# Designing a nanobody against an odorant-binding protein

The target is odorant-binding protein isoform X1, from Leporidae: MVMKMTVTKALLLALTVGVACADVDPAQLSGPWRTSAMASDNLEMILEGGPLRMLFREMECNEECNALNVFFYVKKNEVCTPHRVVAQKNADGIYTTDFEGQTSFQFQELDPVRQIVFLSNMASDGTTSRLSFLVVKLRVINDDLEDYARLTEQNGIPRKHLSTLRTPPLEKVPERSRPFQNRP

The starting nanobody, numbered sequentially like the target: QVQLVESGGGVVQPGRSLRLSCAASGSTSNISRMGWYRQAPGKQRELVASISVSKGTPNYADSVKGRFTISRDNSKNTMYLQMNSLKPEDTAVYYCYALVYNSPSGGLYRLKTYWGQGTQVTVSS

Every structure and outcome here is a computer prediction, untested by experiment.

## Along the target's helix

Problem: Does R33Y+N59V weaken or strengthen predicted binding relative to the starting design, our first incumbent?

Solution: It weakens it greatly. The binder's R33, in CDR1, forms a salt bridge with the target's D147, while N59 in CDR2 has no steady partner. The new design cannot be placed reliably. Losing the charge pair is a likely cause, though two mutations arrive together.

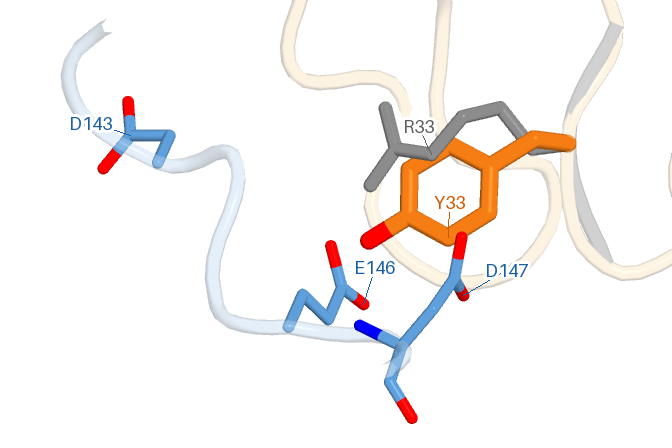
R33Y on the earlier pose, with the old side chain gray, the new one orange, and target residues D143, E146 and D147 blue. These views use one predicted model apiece and draw its polar contacts as dashes; only those that persist from model to model count as bonds in the text.

Problem: Is predicted binding enhanced by N59V+Y109W?

Solution: No, it is diminished. Y109 in CDR3 rests against the target's Q154 and N155. Tryptophan keeps the Q154 contact and the backbone hydrogen bond to N155, but stops packing against N155. V59 meets the target's N142, the pose shifts, and the binder's R110 loses its hydrogen bond to the backbone of target F107. Either mutation could be responsible.

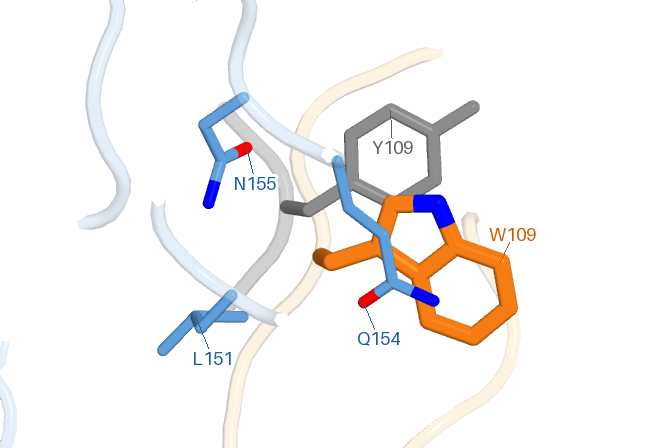
Y109W beside target residues L151, Q154 and N155.

Problem: Is L108S+T113L predicted to be a poorer binder than the incumbent?

Solution: Yes, far poorer. In CDR3, L108 lies against the target's Q106 and N155, whereas T113 only grazes its V19. No dependable pose remains. Small, polar serine may fail to replace leucine's packing, but T113L could contribute.

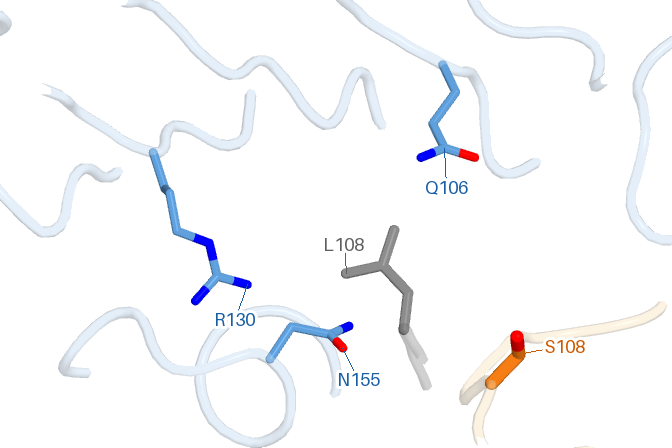
L108S on the earlier pose, with target residues Q106, R130 and N155.

Problem: Where does Y109G land relative to the incumbent?

Solution: Far below it in the prediction. Glycine removes the ring that covers the target's Q154 and N155, and the binder's placement becomes uncertain. Glycine can still form backbone hydrogen bonds, so lost packing or added loop flexibility is the likelier explanation.

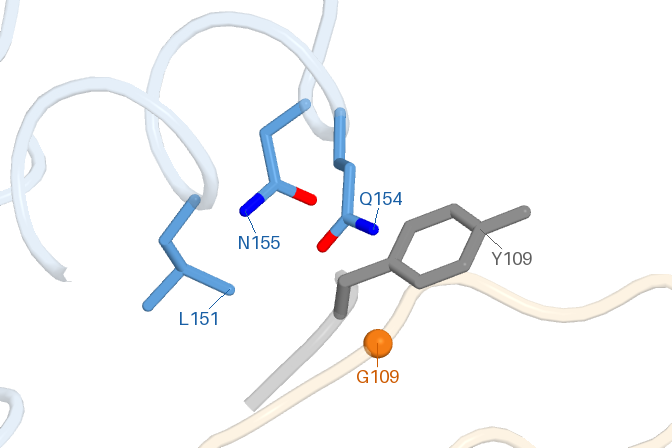
Y109G on the earlier pose, with target residues L151, Q154 and N155.

Problem: Does L108Y weaken or strengthen modelled binding?

Solution: It weakens it. Leucine fits against the target's Q106 and N155, while tyrosine yields no trustworthy arrangement. A longer, rigid ring may suit this spot less well than a branched aliphatic chain.

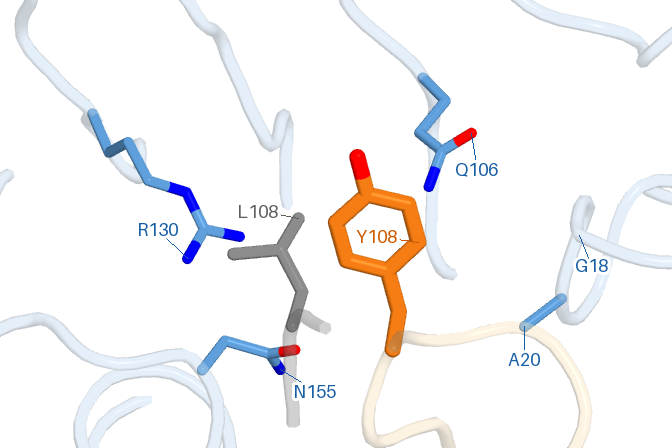
L108Y near target residues Q106, R130 and N155.

## The strand and the helix beside it

Problem: Is predicted binding enhanced by L108S+R110T?

Solution: No, it is sharply diminished. R110 in CDR3 hydrogen-bonds to the target's Q106, Q108 and F107 backbone, all on one strand. Threonine is probably too short to do this, and no clear pose emerges. However, L108S also appears in an earlier large loss, so R110T cannot take sole blame.

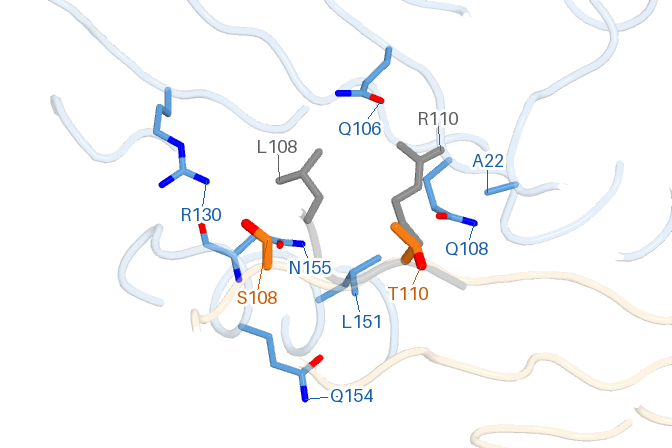
L108S+R110T on the earlier pose, with target residues Q106, Q108 and N155.

Problem: Is K55V+Y97W expected to be a poorer binder than the incumbent?

Solution: Yes, poorer. K55 in CDR2 brushes the target's E146, while valine finds no steady partner. Position 97 in CDR3 only skims the target's L110 with either ring, and the binder's R110 stops packing against target Q108. Removing a positive charge near E146 may matter, as may the added bulk at 97.

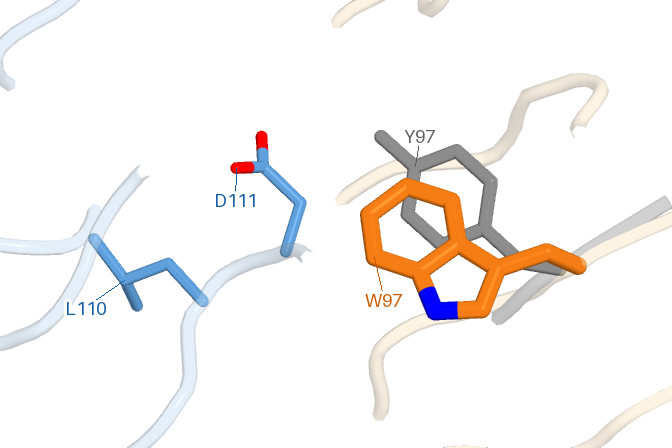
Y97W beside target residues L110 and D111.

Problem: Where does Y101F land relative to the incumbent?

Solution: About on par in the prediction, so the incumbent stays. Y101 in CDR3 hydrogen-bonds to the target's D147 and leans on its R150 and L151. Phenylalanine loses the bond but, in a shifted pose, keeps the packing and adds target Q154. The hydroxyl appears dispensable.

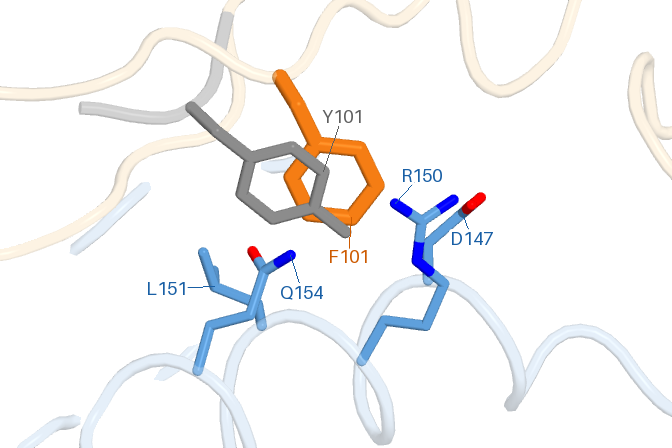
Y101F among target residues D147, R150, L151 and Q154.

Problem: Does N59D+R110L weaken or strengthen computed binding?

Solution: It weakens it. Leucine's side chain cannot make R110's hydrogen bonds to the target strand, and the pose becomes unreliable. N59 has no steady contact to lose, which points toward R110L, although the new negative charge could also matter.

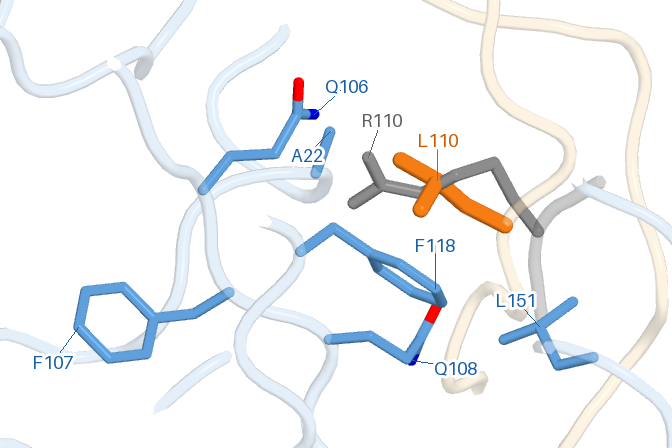
R110L beside target residues Q106, F107 and Q108.

Problem: Is predicted binding enhanced by T113M?

Solution: No, it is essentially unaltered, and the mutation is left behind. Threonine grazes the target's V19, whereas methionine settles against its D111. The pose shifts, and the binder's K55 packs against target E146. Extra contacts do not necessarily make a better design.

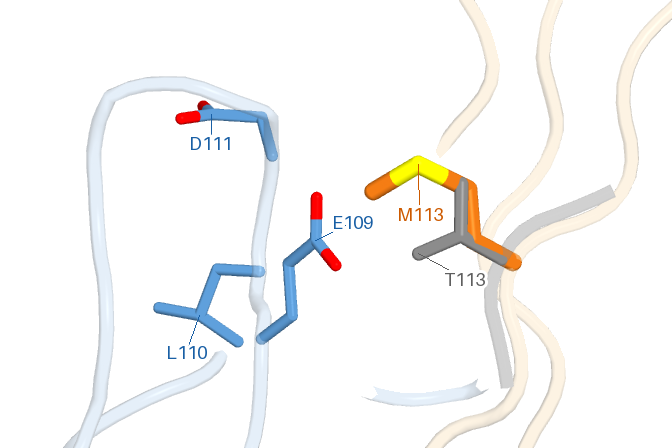
T113M near target residues E109, L110 and D111.

Problem: Is L111Y predicted to be a poorer binder than the incumbent?

Solution: No, it is predicted to bind better and becomes the incumbent. L111 in CDR3 touches the target's Q108 and L151, with a backbone hydrogen bond to Q108. Tyrosine keeps these, reaches target L110 and D147, and hydrogen-bonds to the D147 backbone. As the pose shifts, the binder's L99 also meets D147. The ring seems to fill the space between strand and helix, with its hydroxyl anchoring the far end.

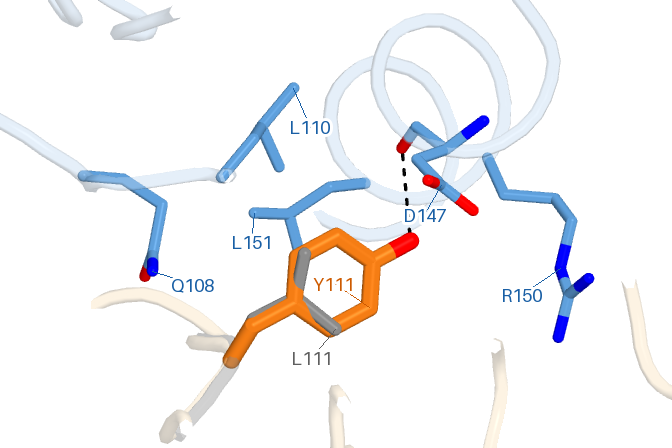
L111Y with target residues Q108, L110, D147 and L151, the old binder laid onto the new pose.

## Around the target's D147 and R150

Problem: Where does R33P+R110K land relative to the incumbent, which now carries L111Y?

Solution: Far below it in the prediction. In the incumbent, R33 forms salt bridges with the target's D144 and D147, and R110 bonds to its F107 backbone. Proline removes a charge and constrains the loop, while lysine keeps a charge but lacks arginine's broad hydrogen-bonding head. Either could explain why no convincing pose survives.

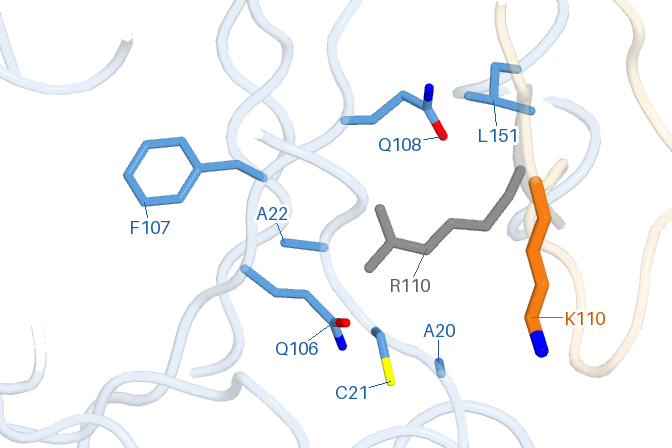
R110K on the earlier pose, with target residues Q106, F107 and Q108.

Problem: Does Y101W weaken or strengthen predicted binding?

Solution: It weakens it. Both rings lie against the target's R150 and Q154, so the contacts do not explain the loss.

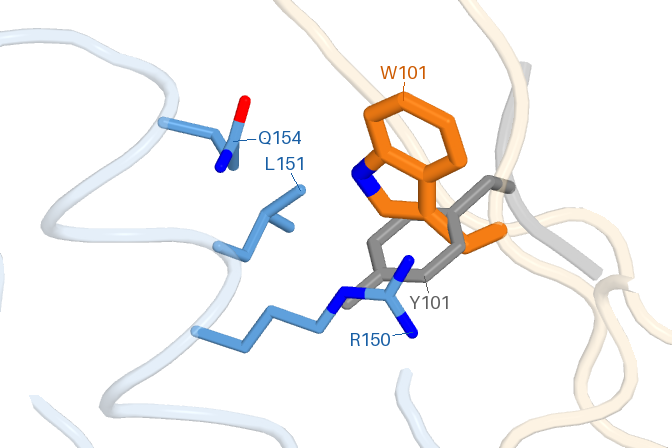
Y101W beside target residues R150, L151 and Q154.

Problem: Is modelled binding enhanced by R33L?

Solution: No, it is greatly diminished. Leucine cannot pair with the target's D144 and D147, and the binder has no reliable placement. This single mutation isolates R33, whose salt bridges apparently outweigh any repulsion from the target's nearby R114.

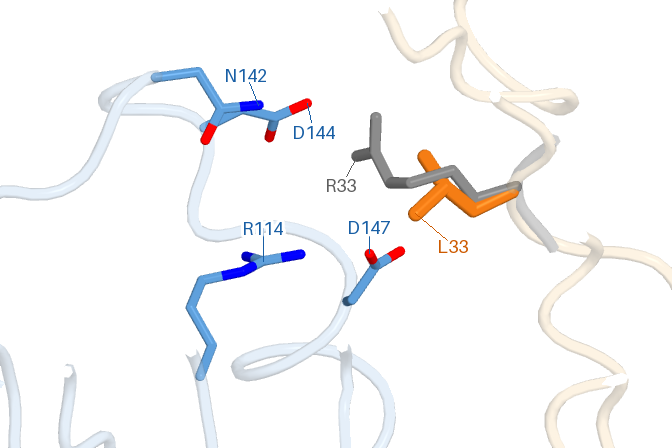
R33L on the earlier pose, with target residues R114, D144 and D147.

## CDR2 and the acidic edge

Problem: Is S54R+Y101W expected to be a poorer binder than the incumbent?

Solution: No, it is expected to bind better, and both mutations carry forward. W101 adds the target's L151 to its R150 and Q154 contacts. S54 in CDR2 has no steady partner, while R54 sits near the target's like-charged R150, and the binder's S32 loses its hydrogen bond to target D147. Since Y101W alone does worse, S54R makes the difference in this pairing, though the contacts do not clearly show why.

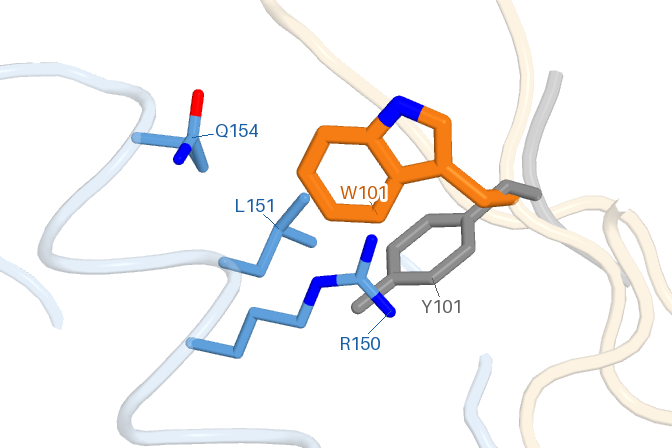
Y101W, within S54R+Y101W, beside target residues R150, L151 and Q154.

Problem: Where does T57S+S103N land relative to this new incumbent?

Solution: About on par in the prediction, and neither mutation is kept. Position 57 in CDR2 and position 103 in CDR3 lack steady target contacts before and after, which may explain their tolerance. The binder's L108 gains contact with target V17 without evident benefit.

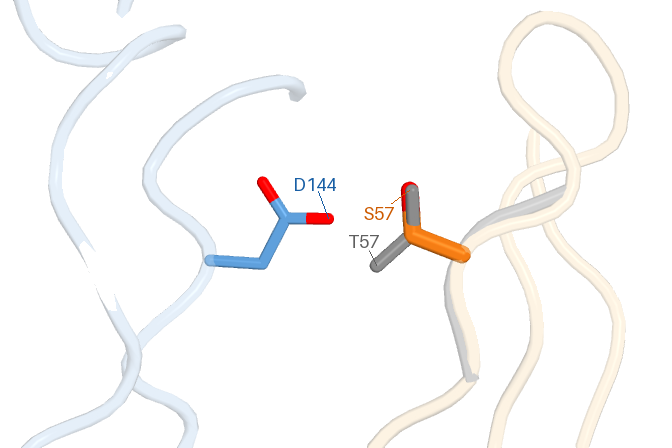
T57S near target residue D144, the old binder laid onto the new pose.

Problem: Does S52N+P58T weaken or strengthen predicted binding?

Solution: It strengthens it, and both mutations are kept. S52 hydrogen-bonds to the target's E146, which asparagine only brushes, and position 58 has no steady contact either way. These contacts do not explain the gain. The pair may reshape CDR2, since in this design the binder's R54 and K55 both form salt bridges with E146.

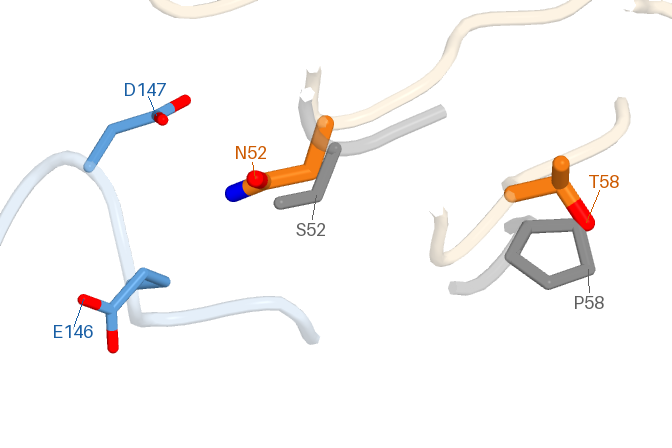
S52N+P58T near target residues E146 and D147.

## The whole interface

The best design overall carries S52N+S54R+P58T+Y101W+L111Y and is predicted to bind far better than the start: QVQLVESGGGVVQPGRSLRLSCAASGSTSNISRMGWYRQAPGKQRELVASINVRKGTTNYADSVKGRFTISRDNSKNTMYLQMNSLKPEDTAVYYCYALVWNSPSGGLYRYKTYWGQGTQVTVSS

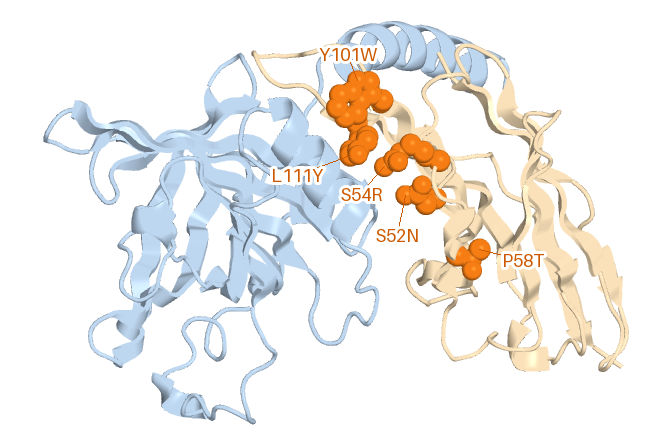
The final complex, with the target pale blue, the binder pale orange and the mutated side chains as orange spheres.

The predictions favor a CDR3 that spans the target's strand and helix. It calls for leucine at 108 against target Q106 and N155, tyrosine at 109 over Q154 and N155, and arginine at 110 to hydrogen-bond with the strand. Tyrosine at 111 links target Q108 and L110 to D147 and L151. Binder position 101 accepts an aromatic ring, with tryptophan favored only alongside R54.

They also favor positive charge facing the target's acidic patch: R33 toward D144 and D147, and R54 and K55 toward E146, in a CDR2 that carries N52 and T58 together. The changes to avoid are removing the charge at binder position 33, stripping the ring from 109 and putting tyrosine at 108. Serine at 108 and replacements for R110 also look unfavorable, although that evidence comes only from paired mutations.